Scientist: Which residue stands out at this site?

Colleague: A methionine near the target's N terminus, where several binder side chains converge. The target is an ArsR family transcriptional regulator from Euryarchaeota. All the structures and binding changes here are computed predictions, not observations.

Scientist: The target sequence is MELKKLMENRLLGNPIRLAIMLYLLTRRRVLFKDLQNVLEITPGNLDSHLKSLEEYNYIKRGKILADRPRTAIEITENGVQELVRYMEMLKETLGMSTKI

Our starting minibinder, of 87 residues, is MLSKKEAEKKLKSAKKAMNQYAKLLAKIFGIKEESKDFQKALKEAEKEIEKLVKKHPGFSEKDVEAGGTLIGVYIMLEVARRAIRRQ

The predicted pose of the binder on its target:
């Protein structure tokens, strides 16, 4: 039952969006291109996922100057809190049924 | 309710999804795929996927794939924790 709830989470139940959030948790700020490369998905697919996360204030976008203006993606404080909560629920759910 | 062929397809799909996702997470966390910890974790994850499919005959192929990726997340978080504790 609880595993199904984790799988059905509107935002983090999607493995691509979960991977985006985990990547951002371990980094301060990443470029759109870095996410696309690590995830190996199309730009349109990535943009759709980022829009969903941004809609719920899990991430924010900004511009940074490199060789040219580039879109940077950052996790928000709300995004960190929700991701940590999700991972705690996951550990609780699987830790009771798994031995690693 | 599940035919043997359907159960085998779900297992194969879930294991593939878990393996692909675990490799992605290894890249994210800086964990070497050839390490003993990673390989041991993958084998344990495959056993958990077998349990998942048996416990949830009503899960769709997508559901077991999603379950497989979540097992992958849990496994990789534990590998990362062990690496930190060795320091």
């Amino acid at each position: 039952m609880e595993l199904k709830k984790l799988m059905e989470n509107r935002l983090l139940g999607n493995p691509i969006r979960l991977a985006i959030m985990l990547y951002l948790l371990t980094r301060r700020r990443v470029l759109f291109k870095d996410l696309q490369n690590v995830l190996e998905i199309t730009p349109g697919n990535l943009d759709s996922h980022l829009k969903s996360l941004e809609e719920y204030n899990y991430i924010k976008r900004g511009k940074i100057l490199a060789d040219r203006p580039r879109t940077a993606i950052e996790i928000t404080e709300n995004g960190v809190q929700e991701l940590v909560r999700y991972m705690e629920m996951l550990k609780e759910t699987l830790g009771m049924s798994t031995k690693i | 309710m599940l035919s043997k062929k359907e159960a085998e397809k779900k297992l194969k799909s879930a294991k593939k999804a878990m393996n692909q996702y675990a490799k992605l997470l290894a890249k994210i966390f800086g964990i070497k795929e050839e390490s003993k910890d990673f390989q041991k974790a993958l084998k344990e994850a495959e056993k958990e996927i077998e349990k998942l499919v048996k416990k949830h005959p009503g899960f769709s192929e997508k559901d077991v794939e999603a379950g497989g990726t979540l097992i992958g997340v849990y496994i990789m978080l534990e590998v990362a924790r062990r690496a930190i504790r060795r320091q």

How do they fit together?

Colleague: The binder's first helix lies against target Pro15, Ala19, Tyr23, Val38 and Leu39. Its third helix covers that methionine, Met7, and a target helix running through Met87, Leu90 and Leu94. Each mutant is compared with the template, meaning the best design so far.

Scientist: Is Ser60Thr, in the loop before the third helix, a stronger binder than the template?

Colleague: No, it is predicted to be weaker. Neither side chain keeps hold of the target. Elsewhere, binder Ile28 replaces Lys27 against target Val38, but the contacts don't explain the decline.

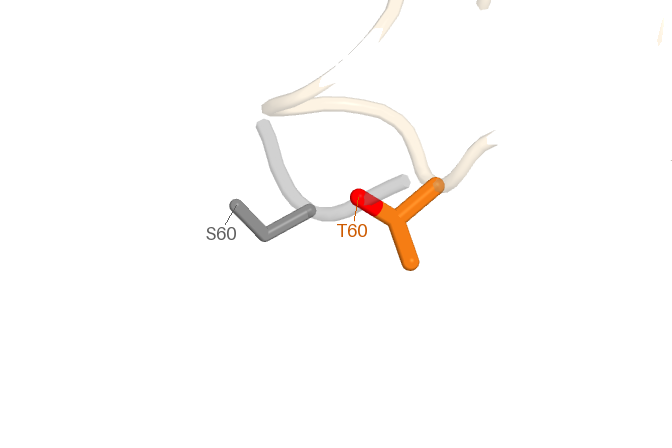
Ser60Thr, with the old side chain gray and the new one orange; target residues, blue in close-ups, are too distant to appear here. Each close-up shows one of several predicted models, with close polar atoms joined by dashes; the discussion ignores those that don't recur across predictions.

Scientist: True or false: Tyr74Ile, in the third helix, would boost affinity.

Colleague: False; predicted affinity drops sharply. The tyrosine rests on target Lys91 and Leu94. Isoleucine keeps Lys91 and reaches target Leu90 and Met96, but loses Leu94. A broad ring probably covers this helical surface better than a short, branched chain.

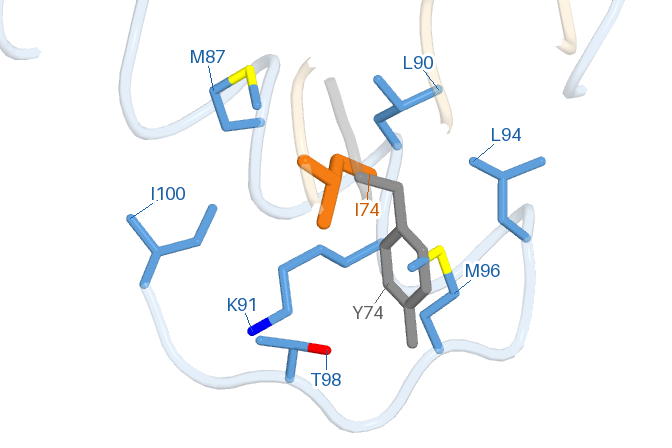
Tyr74Ile, with target residues including Leu90, Lys91, Leu94 and Met96.

Scientist: Would you expect Lys27Asn, in the first helix, to help this binder engage the target?

Colleague: No, it should hinder engagement greatly. The lysine lies against target Val38, which the shorter, polar asparagine may struggle to cover. That is tentative, since the mutant cannot be placed reliably on the target.

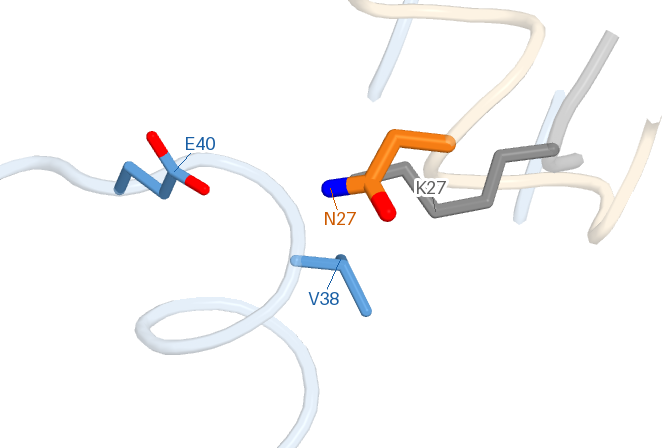
Lys27Asn, with target Val38 and Glu40.

Scientist: Does Asn19Lys, in the same helix, make a stronger binder?

Colleague: No, a weaker one in the predictions. It adds a positive charge, but neither residue has a lasting contact. Binder Lys27 loses target Val38 and binder Leu70 loses target Tyr86, with no evident link to the substitution.

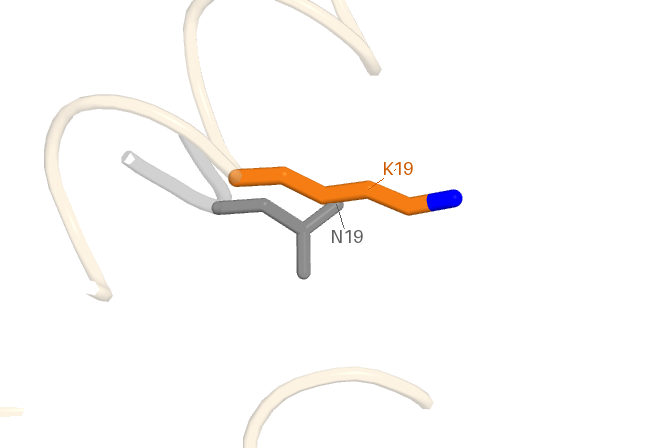
Asn19Lys, with no target residue near enough to draw.

Scientist: True or false: Ala66Lys, in the third helix, would raise affinity.

Colleague: True, computed affinity goes up, and this mutant becomes the template. Both residues touch target Met7, but lysine's long hydrocarbon stem may cover it better while leaving the charge in water. Binder Lys27 also gains a hydrogen bond to the backbone of target Val38, which could contribute.

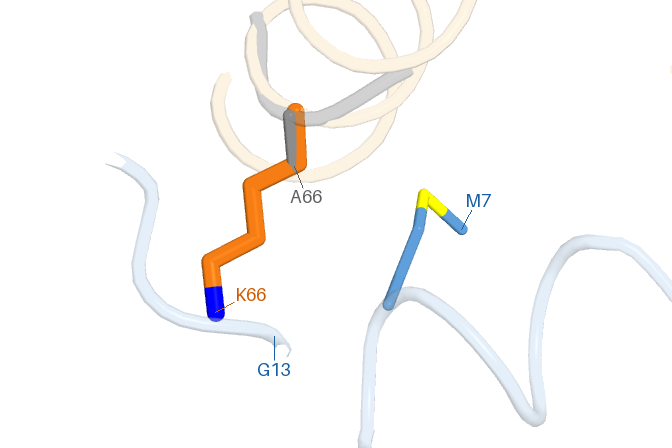
Ala66Lys, with target Met7 and Gly13.

Scientist: Would you expect Ile28Val, in the first helix, to help?

Colleague: No, it should hinder engagement. Valine preserves the contact with target Tyr23 and the backbone hydrogen bond to target Arg27. However, binder Tyr21 and Lys27 lose their hydrogen bonds to target Ala19 and Val38, respectively. Removing a single carbon may change how the helix sits.

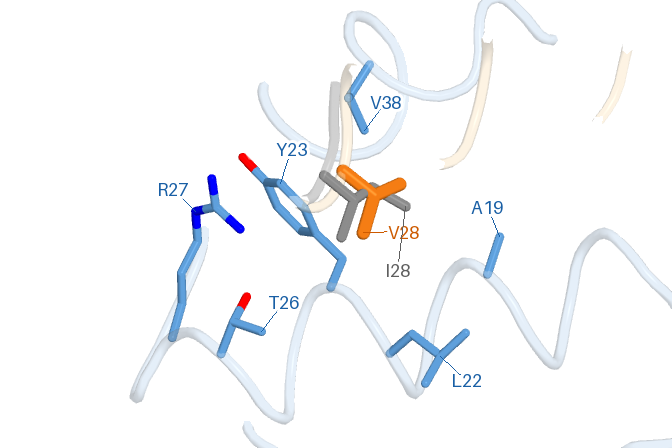
Ile28Val, with target residues including Ala19, Tyr23, Arg27 and Val38.

Scientist: Is Ile75Tyr, in the third helix, a stronger binder than the template?

Colleague: Yes, it is predicted to be stronger, and it joins Ala66Lys in the template. Isoleucine rests against target Ile100, whereas tyrosine only grazes target Thr98. Binder Leu70 gains target Leu3, while binder Arg82 loses a hydrogen bond to Ile100. These exchanges don't clearly account for the improvement.

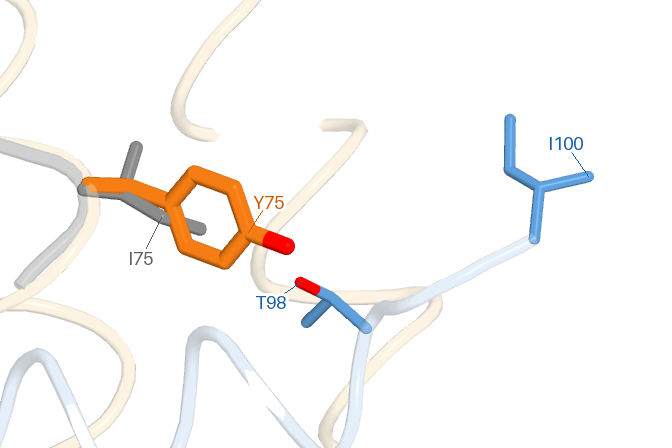
Ile75Tyr, with target Thr98 and Ile100.

Scientist: True or false: Leu77Tyr, further along that helix, would boost affinity.

Colleague: False; modelled affinity goes down. Tyrosine keeps leucine's contact with target Met87 and adds target Leu22, but the binder shifts, and its Tyr21 loses the hydrogen bonds to target Pro15 and Ala19. The larger ring seems to fit at the first helix's expense.

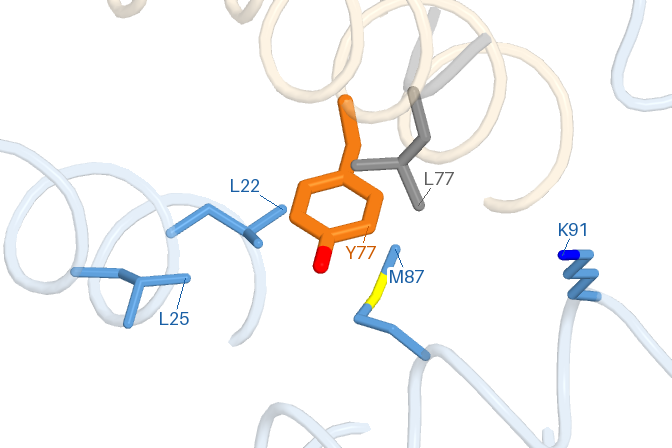
Leu77Tyr, with target Leu22, Leu25, Met87 and Lys91.

Scientist: Would you expect Tyr75Val to improve engagement?

Colleague: No, it should hinder it, so tyrosine stays. A glancing contact with target Thr98 gives way to an equally faint one with target Ile100. Valine, like isoleucine, branches close to the backbone and may suit this stretch of helix less well, but the contacts leave the cause open.

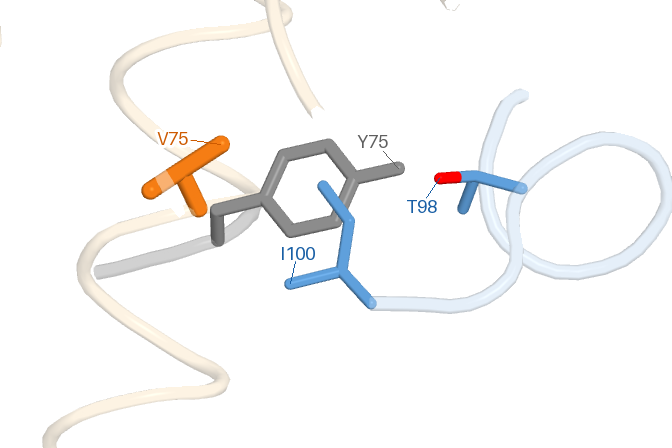
Tyr75Val, with target Thr98 and Ile100.

Scientist: Is Phe59Asn, in the loop before the third helix, a stronger binder?

Colleague: No, it is predicted to be far weaker. Phenylalanine presses against target Lys4 and Met7, while asparagine merely brushes target Met1 and Leu3. The salt bridge from binder Asp63 to Lys4 also disappears. A small amide apparently cannot replace the ring's nonpolar surface.

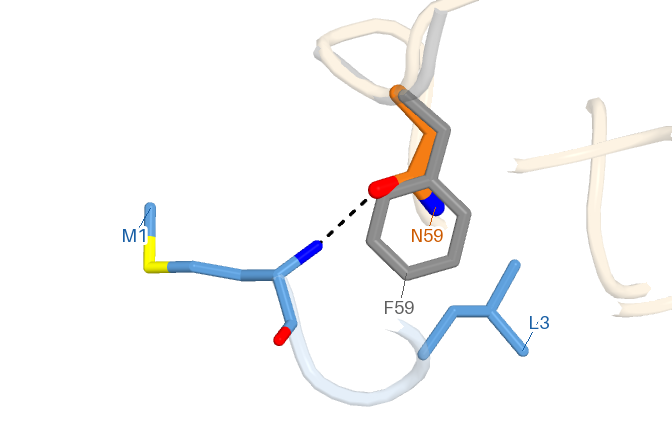
Phe59Asn, with the old binder laid onto the new pose beside target Met1 and Leu3.

Scientist: True or false: Leu24Tyr, in the first helix, would increase affinity.

Colleague: False; predicted affinity falls steeply. Leucine nestles against target Val38 and Leu39. Tyrosine retains Leu39 and hydrogen-bonds to its backbone, but gives up Val38. The new bond probably cannot repay the loss of a close hydrophobic fit.

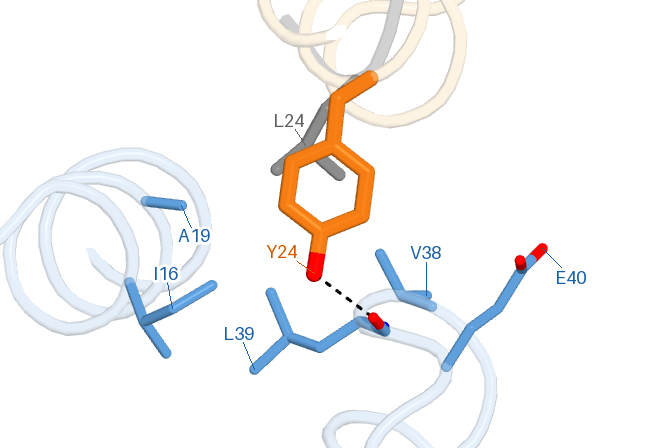
Leu24Tyr, with target residues including Val38, Leu39 and Glu40.

Scientist: Would you expect Ile28Phe to help the binder engage?

Colleague: No, it should hinder it severely. Both residues touch target Ala19 and Tyr23, and the ring adds target Val38, but the backbone hydrogen bond to target Arg27 goes. Binder Leu24 also loses target Leu39, and binder Lys27 loses its salt bridge with target Glu40. That suggests crowding.

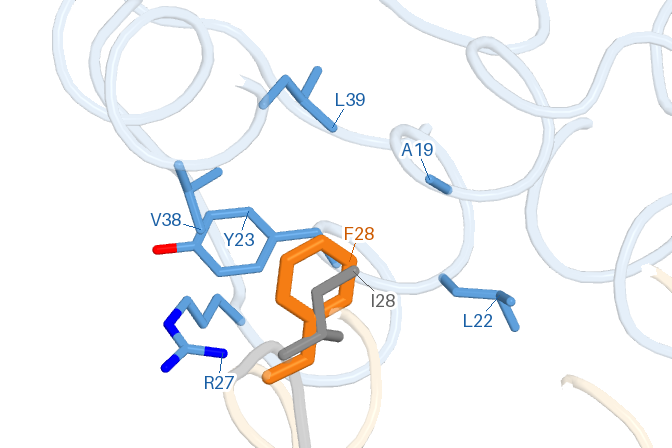
Ile28Phe, with target residues including Ala19, Tyr23, Arg27 and Val38.

Scientist: Does Ile71Arg, in the third helix, bind more strongly than the template?

Colleague: No, it is expected to bind much more weakly. Isoleucine meets target Leu94, and burying a charge against that leucine would plausibly be costly. The mutant's placement is too uncertain to say where arginine goes.

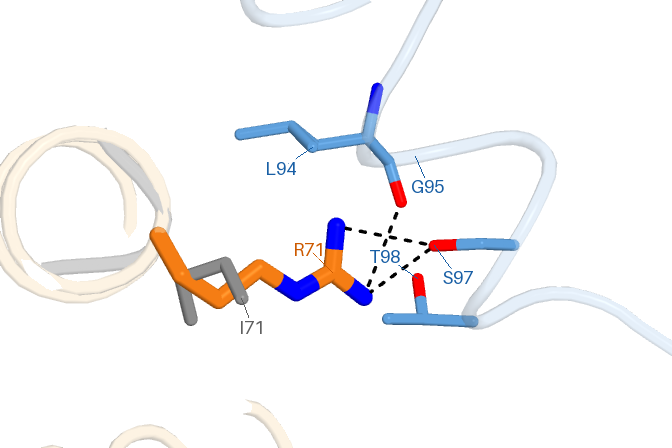
Ile71Arg, with target Leu94, Gly95, Ser97 and Thr98.

Scientist: True or false: Ile28Val would boost affinity now that the template carries Tyr75.

Colleague: False; computed affinity goes down again. On the target, valine keeps Tyr23 and Arg27 but trades Ala19 for Leu22. Binder Tyr21 once more loses its hydrogen bond to Ala19. With smaller and larger replacements both faring worse, isoleucine seems well sized for this spot.

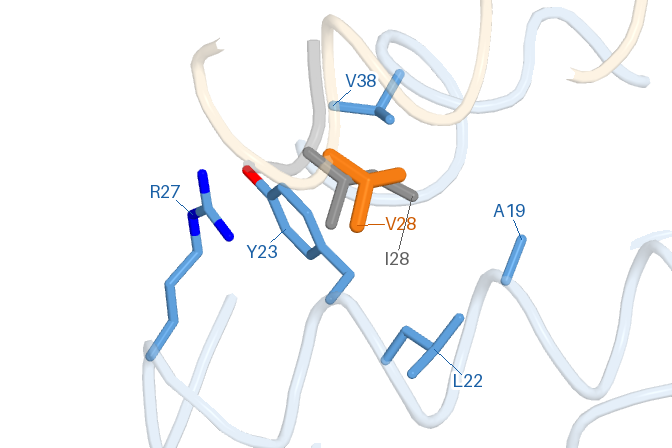
Ile28Val, with target Ala19, Leu22, Tyr23, Arg27 and Val38.

Scientist: Would you expect Phe59Asp to help?

Colleague: No, engagement should suffer badly. Aspartate loses target Met7 and scarcely reaches target Lys4, forming no salt bridge despite their opposite charges. As with asparagine, the missing ring is the likely cause.

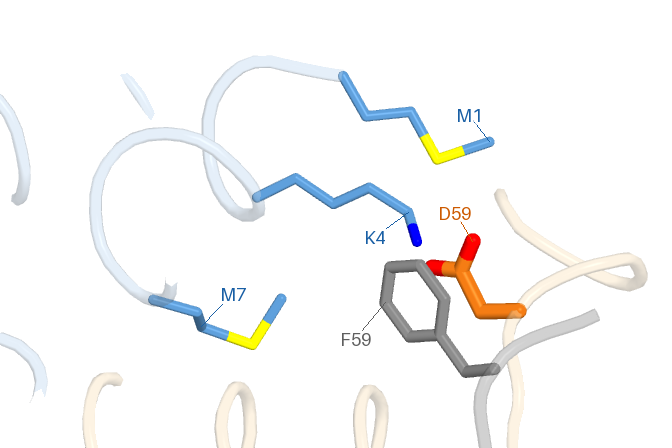
Phe59Asp, with target Met1, Lys4 and Met7.

Scientist: Is Glu48Met, in the second helix, a stronger binder than the template?

Colleague: Yes, stronger by prediction, and it is carried forward. Glutamate lies against target Thr98, whereas methionine settles on target Ile100. Binder His56 also gains contact with Ile100 and a hydrogen bond to its backbone. A flexible, nonpolar side chain may help gather the target's hydrophobic C-terminal residue against the binder.

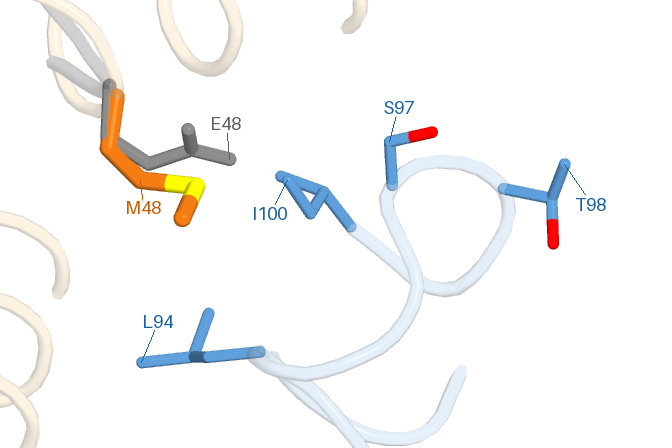
Glu48Met, with target Leu94, Ser97, Thr98 and Ile100.

Scientist: True or false: Phe59Trp would raise affinity.

Colleague: False; predicted affinity stays about level, so the template keeps phenylalanine. Tryptophan covers the same target residues, Lys4 and Met7. That supports a need for a broad nonpolar face here, with no apparent reward for enlarging it.

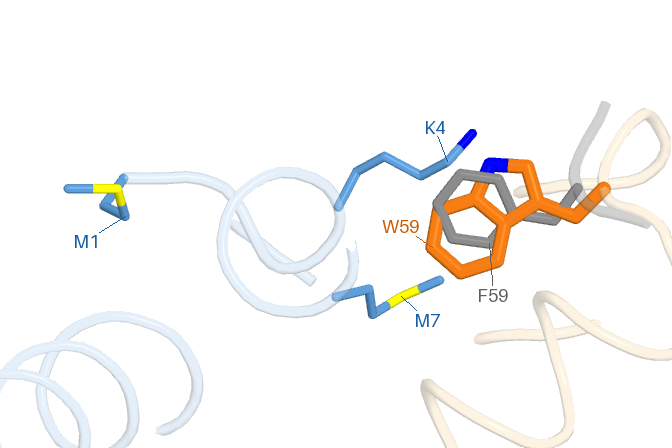
Phe59Trp, with target Met1, Lys4 and Met7.

Scientist: Would you expect Gly67Ala, in the third helix, to aid engagement?

Colleague: No, it should be a major hindrance. Glycine only skims target Met7, and alanine lightly touches both that residue and target Leu3. Yet binder Tyr21 loses its hydrogen bonds to target Pro15 and Ala19. Alanine usually favors helices, but here its methyl group may nudge the binder out of position.

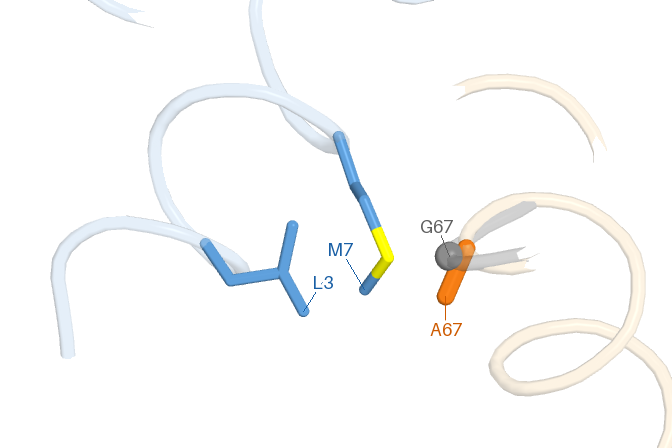
Gly67Ala, with target Leu3 and Met7.

Scientist: Which design is best overall?

Colleague: The one carrying Glu48Met, Ala66Lys and Ile75Tyr. It is predicted to bind far better than the start, and its interface is modelled with confidence. Its sequence is MLSKKEAEKKLKSAKKAMNQYAKLLAKIFGIKEESKDFQKALKEAEKMIEKLVKKHPGFSEKDVEKGGTLIGVYYMLEVARRAIRRQ

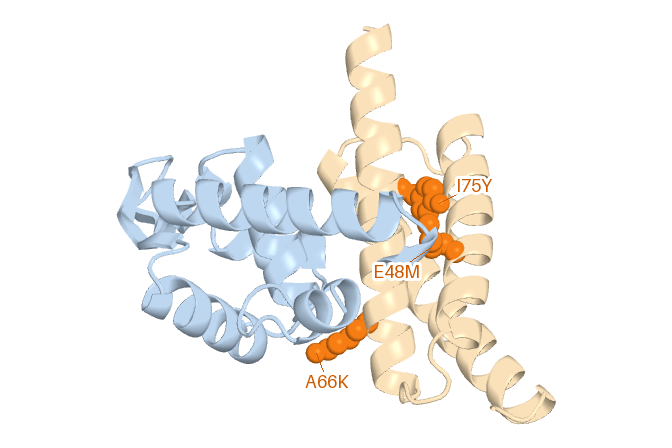
The final complex, with the target pale blue, the binder pale orange and the side chains that differ from the start as orange spheres.

Scientist: So what does this target want from a binder?

Colleague: The predictions favor closely fitted nonpolar side chains edged by polar contacts. On the binder's first helix, that means Leu24 against target Val38 and Leu39, Ile28 against target Ala19 and Tyr23, and the long Lys27 reaching target Val38 and Glu40. Binder Tyr21 is never substituted, but its hydrogen bonds to the target backbone look worth preserving, since several poorer mutants disrupt them.

Around target Met7, they favor an aromatic residue at binder position 59, lysine over alanine at 66, and glycine at 67. Target Leu94 is served by the binder's hydrophobic Ile71 and aromatic Tyr74. Near the target's C terminus, they prefer methionine at binder position 48 and, for less clear reasons, tyrosine at 75.

Scientist: And what should a binder avoid?

Colleague: The predictions argue against added bulk at binder positions 24, 28, 67 and 77, smaller side chains at 27, 28 and 74, small polar residues at 59, and arginine at 71. Even positions off the interface, such as 19 and 60, are not automatically free to change. Above all, they discourage gaining a new contact by disturbing the fit around it.